Biochemist: The target is a bacterial ArsR-type helix-turn-helix domain protein, and the binder is an antibody Fv.

Target: MKKTASAFKAIGEPNRLKIVELLSSGEKCVCEIEAALDLPQNLVSHHLRVLREADLITVCCEAQWKHYSLNKKSINSLAKNLQNLTHKKCSNISPRKSCTL

Starting Fv: VH: DVQLQESGPSLVKPSQTLSLTCSVTGDPNEYDSPSWIRKFPGNRLEYMGYVDYRGKTFYNPSLKSRISITRDTSKNQYYLDLNSVTTEDTATYYCANNDFDYWGQGTLVTVSA VL: DIVLTQSPATLSVTPGNSVSLSCRASQSIDEFLHWYQQKSHESPRLLIKYATESVSGIPSRFSGSGSGTDFTLSINSVETEDFGMYFCQQLKTTPFTFGGGTKLEIK

The predicted pose of the binder on its target:
């Protein structure tokens, strides 16, 4: 519950959503993300940290460069949780009440 | 831990160039240079600028073309040059890392005839 | 340039009381604001990052709130070691400007 809400908060920011979209085409280094977002590196690094702490992206190092990728497992899990709310079958539901006022 | 230390002359004459060095030790895990900041008498802080990992500079427009920030990444040293100084440039000069959680001790530079 | 206006310029407080310091930005800076303490002859000390995030080694009596244009640093139960200058800094857009400061002094 708390982890799911934190993940939605992390994605719900325009720049962070744009990072997630950018990473959908494959892993990127911080420099590619900085160029695409037109943001200073410290702001990009802040956004990447928020996404990583929410377990939505992963980081690995190649020499002295960090590369970022979607955590597809975590993102798919989040999407499935949301879909499950709409796909649950109704059972033992109280009858609808008319609003006559 | 990251450590930053400013060094350079404490006295500079008007019209000369003020030149300072920021030496960084430890592993900051940061690719952009430290930022330069100065504090004037009267407790006013002014952001001066930095250079990014590509060599692109980001200077305070108030310093226009007087400022130059360069680096020697093999030495983890970053250089501030401020040209054509006046007594208004008398301040304590600091360098700080990218997220500003580590600052050097600062160095007082006095511009005086 | 984004202008940060800090108020009050000076705040006198008796130790043990709580205070709030204000920083107002000339345009939205989202959460991109740091708070600092600076005592005489010392370097700035980061207290709060990104408006609300705690910093390791900073007493829990310091907290930050706000976003957009209005930001507050709160000090719960001020201690004698807390007296000095307090600055805000925006990190949304270069140049990363500072506020004019608030002096916290003993009443």

Where is the site?

Structural biologist: Initially VH lies against the target's Cys31, Glu34, Gln41 and Trp65, while VL meets Pro40, Asn42, Leu43, His46 and Arg49. All structures and binding outcomes here are computed, not measured. Numbering is sequential along each chain. Antibody residues carry VH or VL, and the rest are the target's.

Biochemist: What does VL p.Phe32Leu/p.Lys92Gln do?

Structural biologist: VL Phe32 rests against Leu43 and His46, and VL Lys92 grazes Leu43. Predicted affinity increases, making this mutant the running best. The Fv shifts: VL Leu32 meets Glu13 and His47, while VL Gln92 hydrogen-bonds to Glu13 and makes a backbone hydrogen bond with Asn15. VH gains contacts with Asp38, Pro40 and Asn42, and VH Asp32 escapes the like charge of Glu34. These changes probably all help, but neither substitution can be credited alone.

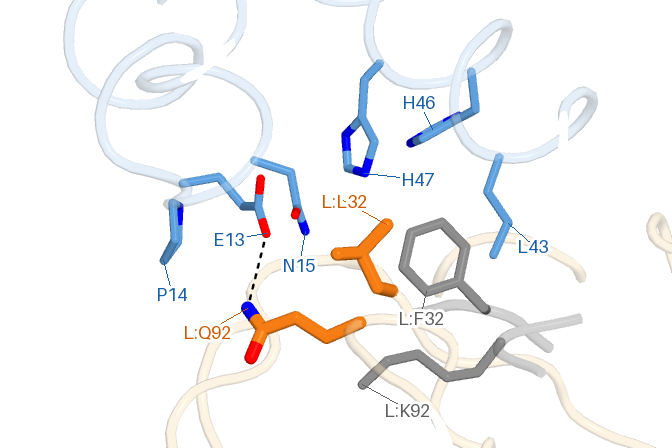
VL p.Phe32Leu/p.Lys92Gln, with old side chains gray, new ones orange, and target residues including Glu13, Asn15 and His47 blue. These views use one predicted model apiece and draw its polar contacts as dashes; the description keeps to bonds found in a majority of the models.

Biochemist: And VL p.Gln92Ile?

Structural biologist: VL Gln92 holds those bonds to Glu13 and Asn15. The mutant scores far below the running best and cannot be placed reliably. Isoleucine's branched, nonpolar side chain cannot hydrogen-bond, which likely makes it a poor neighbour for Glu13.

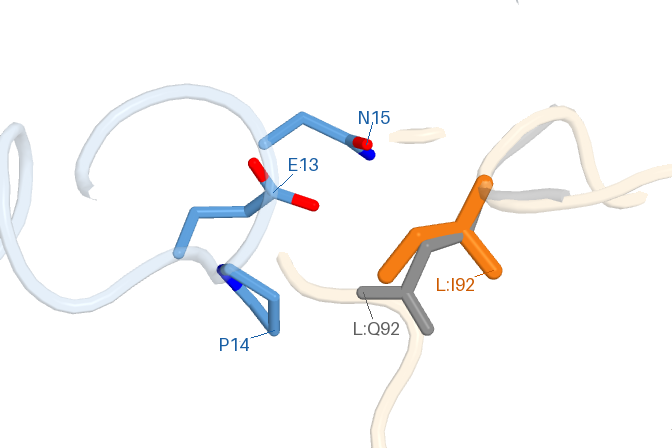
VL p.Gln92Ile, overlaid on the earlier pose beside Glu13, Pro14 and Asn15.

Biochemist: What about VL p.Glu53Leu/p.Gln92Met?

Structural biologist: VL Glu53 forms a salt bridge with Arg49, and VL Gln92 bonds to Glu13 and Asn15. The modelled interaction gets much weaker, with no dependable binding geometry. Both substitutions trade polar groups for hydrophobic ones, so either could be responsible.

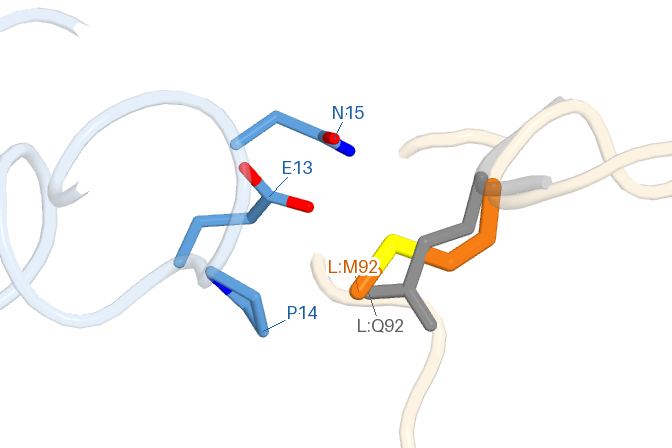
VL p.Gln92Met, overlaid on the earlier pose near Glu13 and Asn15.

Biochemist: How does VH p.Tyr31His/VL p.Gln92Tyr fare?

Structural biologist: VH Tyr31 now leans on Gln41, while VL Gln92 engages Glu13 and Asn15. Predicted affinity decreases. VH His31 makes a backbone hydrogen bond with Gln41, but VL Tyr92 only brushes Glu13, Pro14, Asn15 and Leu39, and VL Phe96 loses Leu39. The ring may be too bulky to reproduce glutamine's bonds, though the VH change could contribute.

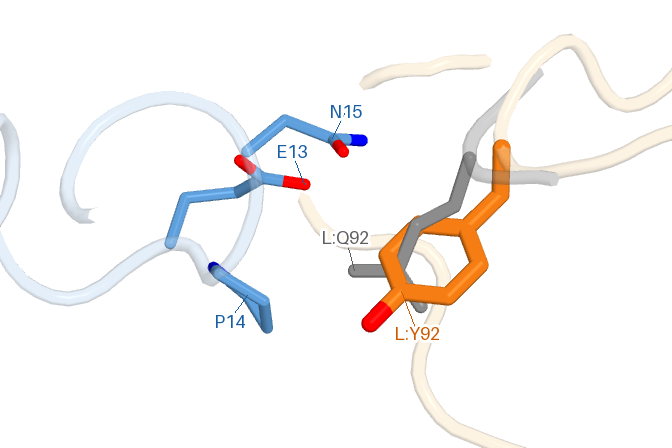
VL p.Gln92Tyr with Glu13, Pro14 and Asn15.

Biochemist: And VH p.Asn29Asp/VL p.Gln92Val?

Structural biologist: VH Asn29 hardly reaches Gln41, whereas VL Gln92 bonds to Glu13 and Asn15. The predicted effect is strongly negative, and the placement is uncertain. Valine plausibly shares isoleucine's problem, although the added VH charge is not tested separately.

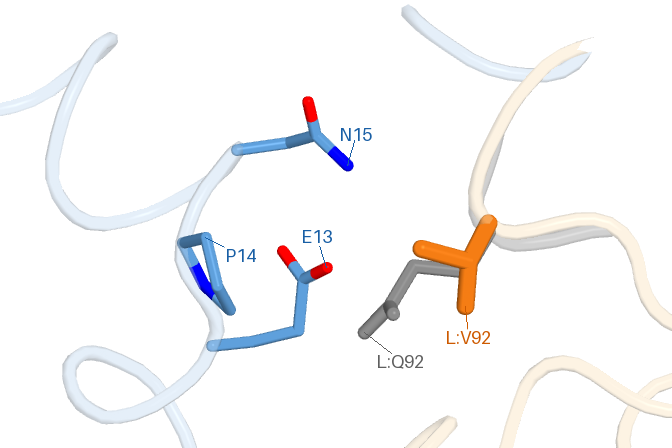
VL p.Gln92Val, overlaid on the earlier pose beside Glu13 and Asn15.

Biochemist: What happens with VH p.Lys56Glu/p.Phe58Met?

Structural biologist: Both original residues meet Asp38, VH Lys56 through a salt bridge and VH Phe58 through packing. The pair is expected to reduce affinity sharply, and no trustworthy pose emerges. Putting an acid beside Asp38 probably turns attraction into repulsion, and losing the ring may add to the cost.

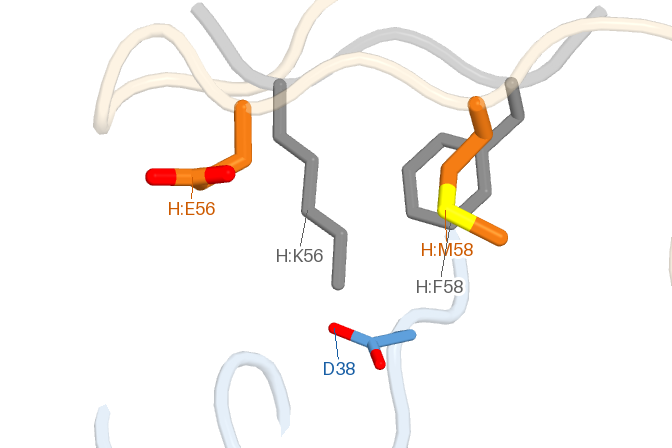
VH p.Lys56Glu/p.Phe58Met with Asp38.

Biochemist: What of VH p.Tyr31Arg/VL p.Phe96Leu?

Structural biologist: VH Tyr31 contacts Gln41, and VL Phe96 covers Leu39, Pro40 and Leu43. This mutant scores above the running best and replaces it. VH Arg31 forms a salt bridge with Glu34 and a hydrogen bond with Gln41, VH Asp32 bonds to the Gln41 backbone, and VL Leu96 keeps Leu43. The new polar contacts may outweigh the lost packing, but the substitutions are not separated.

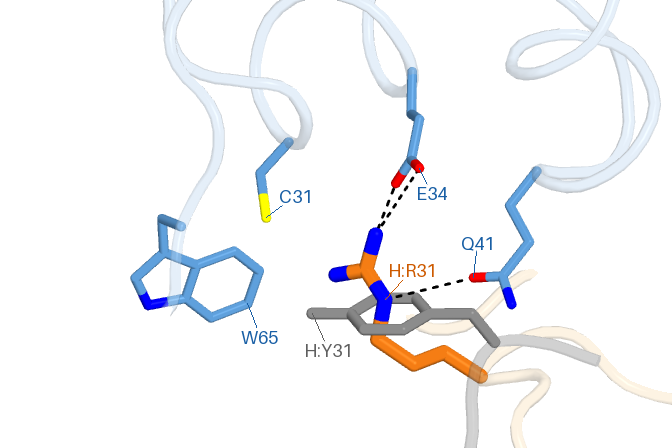
VH p.Tyr31Arg among Cys31, Glu34, Gln41 and Trp65.

Biochemist: And VH p.Tyr50Met/VL p.Leu96Met?

Structural biologist: VH Tyr50 sits against Pro40, and VL Leu96 against Leu43. Predicted affinity is essentially unchanged, so the running best stays. VH Met50 keeps Pro40, while VL Met96 only skims Leu43. Elsewhere, VH gains hydrogen bonds to Glu34 and loses others to Gln41 and Asn42, perhaps an even trade.

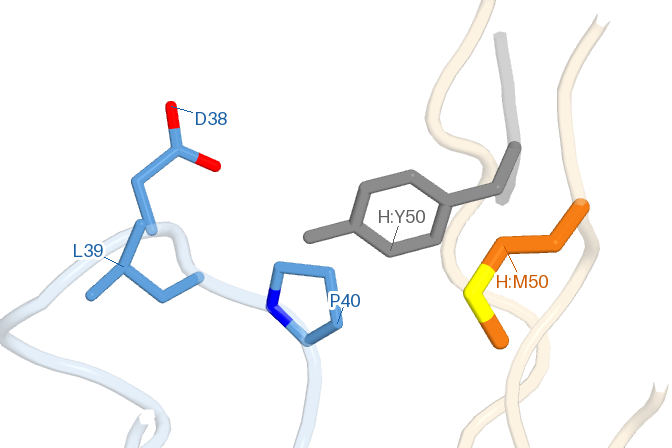
VH p.Tyr50Met with Asp38, Leu39 and Pro40.

Biochemist: What does VL p.Glu31Val do?

Structural biologist: VL Glu31 forms a salt bridge with Arg16 and lies against His46, hydrogen-bonding to it. The modelled interaction gets far weaker, leaving no reliable pose. Valine offers neither charge nor side-chain hydrogen bonding, which suggests the carboxylate is an anchor.

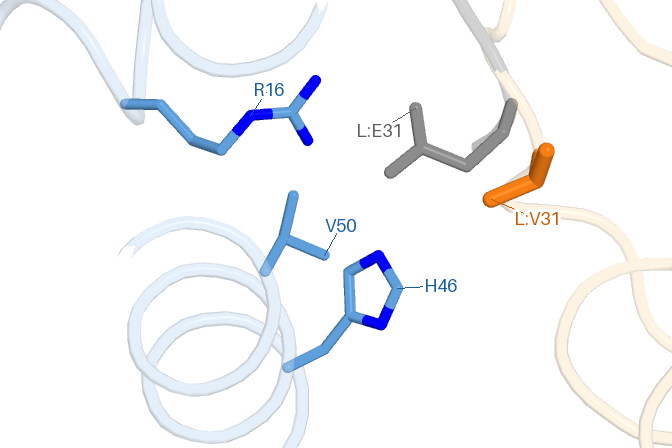
VL p.Glu31Val with Arg16, His46 and Val50.

Biochemist: How about VH p.Phe58Asn/p.Asn98His?

Structural biologist: VH Phe58 touches Asp38, and VH Asn98 touches Pro40. Predicted affinity decreases steeply. VH Asn58 finds no lasting partner, and VH His98 lies against Gln41 and Asn42. VH Arg31 and VH Asp32 lose their bonds to Gln41, and VL Leu96 loses Leu43. Either the missing ring or the larger histidine could unsettle this region.

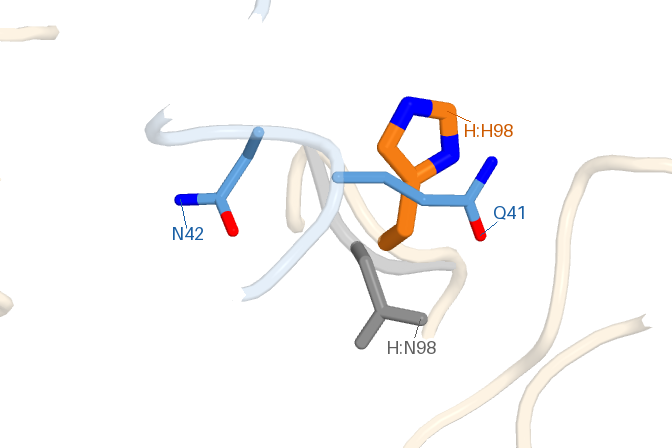
VH p.Asn98His near Gln41 and Asn42, with the earlier binder overlaid on the new pose.

Biochemist: And VL p.Gln92Ser?

Structural biologist: VL Gln92 still bonds to Glu13 and Asn15. The predicted effect is negative. VL Ser92 keeps the backbone hydrogen bond with Asn15 but not the bond to Glu13. Serine is probably too short, so reach seems to matter alongside polarity.

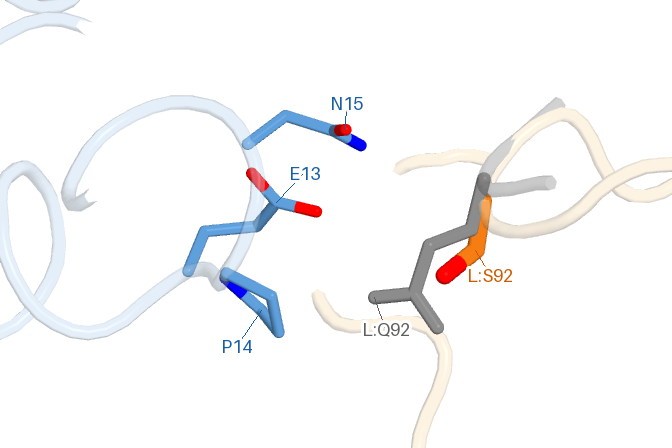
VL p.Gln92Ser with Glu13, Pro14 and Asn15.

Biochemist: What comes of VL p.Asp30Ser/p.Glu31Tyr?

Structural biologist: VL Asp30 lies against Glu13, and VL Glu31 holds Arg16 and His46. The mutant scores far below the running best. VL Ser30 has no stable contact, and VL Tyr31 hydrogen-bonds to Arg16 and His46 without the salt bridge. The Fv shifts, taking VH Tyr50 off Pro40 and bringing VH Asp32 near the like-charged Glu34. As with valine, the missing charge at VL 31 is a likely cause.

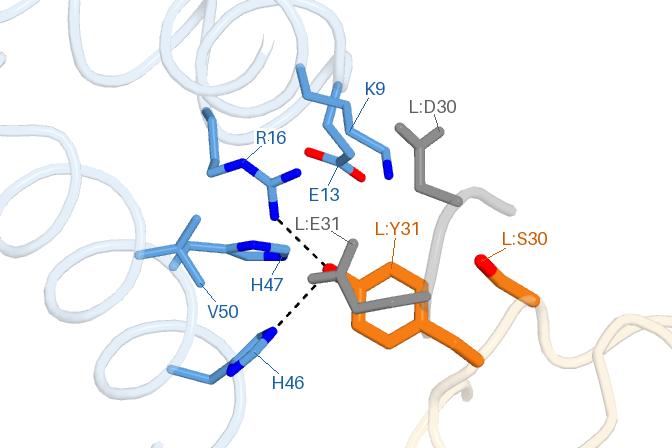
VL p.Asp30Ser/p.Glu31Tyr with Glu13, Arg16 and His46.

Biochemist: And VL p.Asp30Ser alone?

Structural biologist: VL Asp30 puts one acid against another, Glu13. The substitution is expected to enhance affinity, and this becomes the running best. VL Ser30 still touches Glu13, presumably with less repulsion, although VH Arg31 loses its hydrogen bond to Gln41. That points to VL Tyr31 as the liability in the preceding pair.

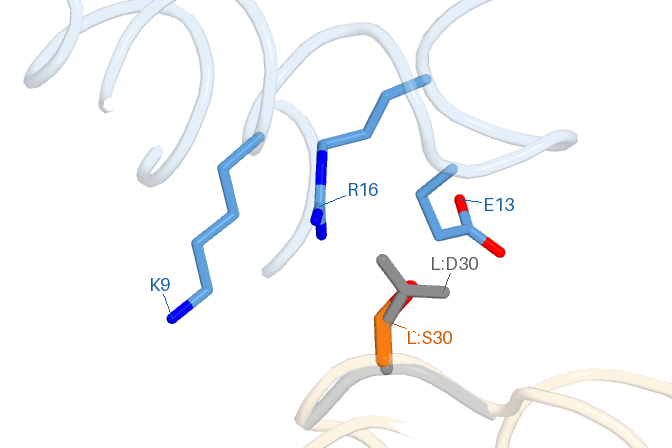
VL p.Asp30Ser with Lys9, Glu13 and Arg16.

Biochemist: What about VH p.Tyr50Trp/p.Tyr53Leu?

Structural biologist: VH Tyr50 rests on Pro40, while VH Tyr53 just grazes Cys31, Glu34 and Ala35. The mutant scores about level with the running best and is not kept. VH Trp50 spans Leu39 and Pro40, and VH Leu53 brushes Glu34. As with methionine, keeping a nonpolar surface against Pro40 may be enough.

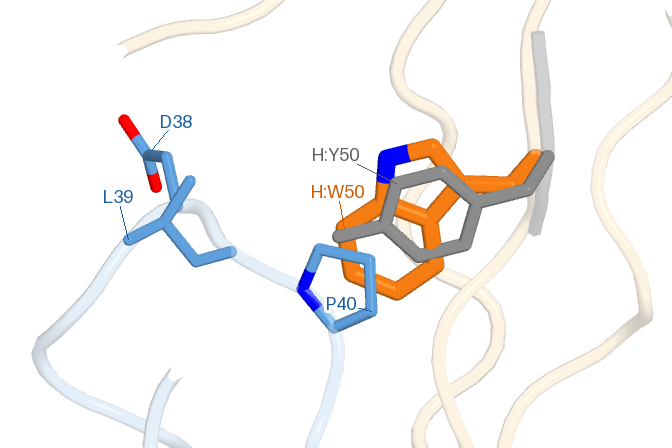
VH p.Tyr50Trp with Asp38, Leu39 and Pro40.

Biochemist: How does VL p.Leu32Val/p.Tyr50Ser fare?

Structural biologist: VL Leu32 contacts Glu13 and His47, and VL Tyr50 lies against His46. Predicted affinity decreases greatly. In a shifted pose, VL Val32 meets His46 and VL Ser50 hydrogen-bonds to His46 and Arg49. VH contacts rearrange too, with VH Glu30 losing its bond to Asn42. The smaller side chains may fill this surface poorly, though their separate effects are unknown.

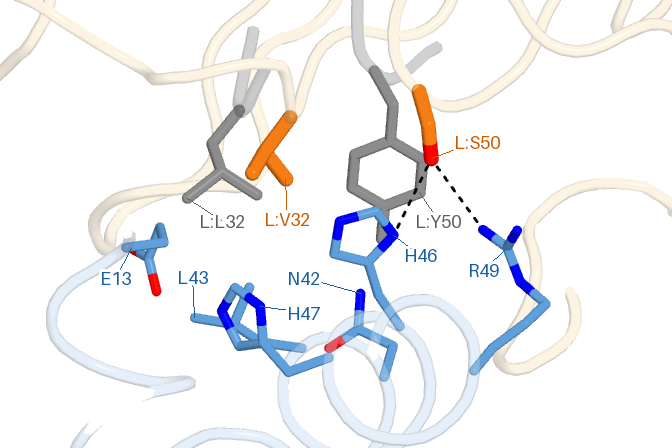
VL p.Leu32Val/p.Tyr50Ser with Glu13, His46, His47 and Arg49.

Biochemist: Which design is best overall?

Structural biologist: The one carrying VH p.Tyr31Arg and VL p.Asp30Ser/p.Phe32Leu/p.Lys92Gln/p.Phe96Leu. It scores far above the start, with a confidently predicted interface.

Its sequence is: VH: DVQLQESGPSLVKPSQTLSLTCSVTGDPNERDSPSWIRKFPGNRLEYMGYVDYRGKTFYNPSLKSRISITRDTSKNQYYLDLNSVTTEDTATYYCANNDFDYWGQGTLVTVSA VL: DIVLTQSPATLSVTPGNSVSLSCRASQSISELLHWYQQKSHESPRLLIKYATESVSGIPSRFSGSGSGTDFTLSINSVETEDFGMYFCQQLQTTPLTFGGGTKLEIK

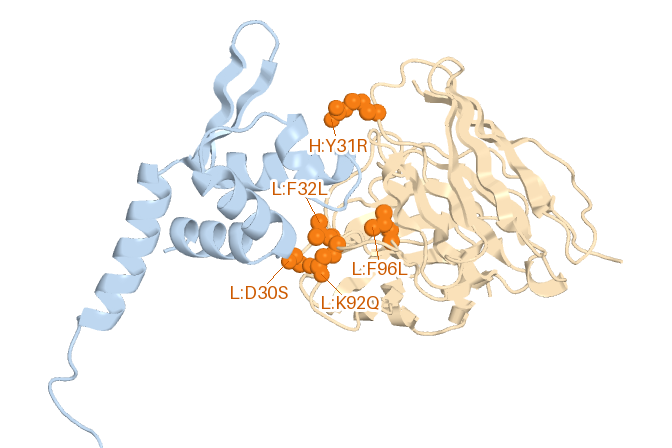
The final complex, with the target pale blue, the binder pale orange, and side chains that differ from the start as orange spheres.

Biochemist: So what does this target want from a binder?

Structural biologist: The predictions most clearly favor glutamate at VL 31 for Arg16 and His46, glutamine at VL 92 for Glu13 and Asn15, and neutral serine over aspartate at VL 30 beside Glu13. Single substitutions support each.

With less certainty, paired substitutions favor complementary charges, namely VH Lys56 for Asp38, VL Glu53 for Arg49 and VH Arg31 near Glu34. They also favor retaining the packing of VH Phe58 against Asp38, VH Asn98 against Pro40, VL Leu32 against His47 and VL Tyr50 against His46. VL Leu96 suits Leu43, while VH 50 appears to accept various large, mostly nonpolar side chains.

The changes to avoid, by these predictions, are acids facing Glu13 or Asp38, loss of the charge at VL 31, nonpolar, aromatic or short residues at VL 92, and shrinking VL 32 and VL 50 together.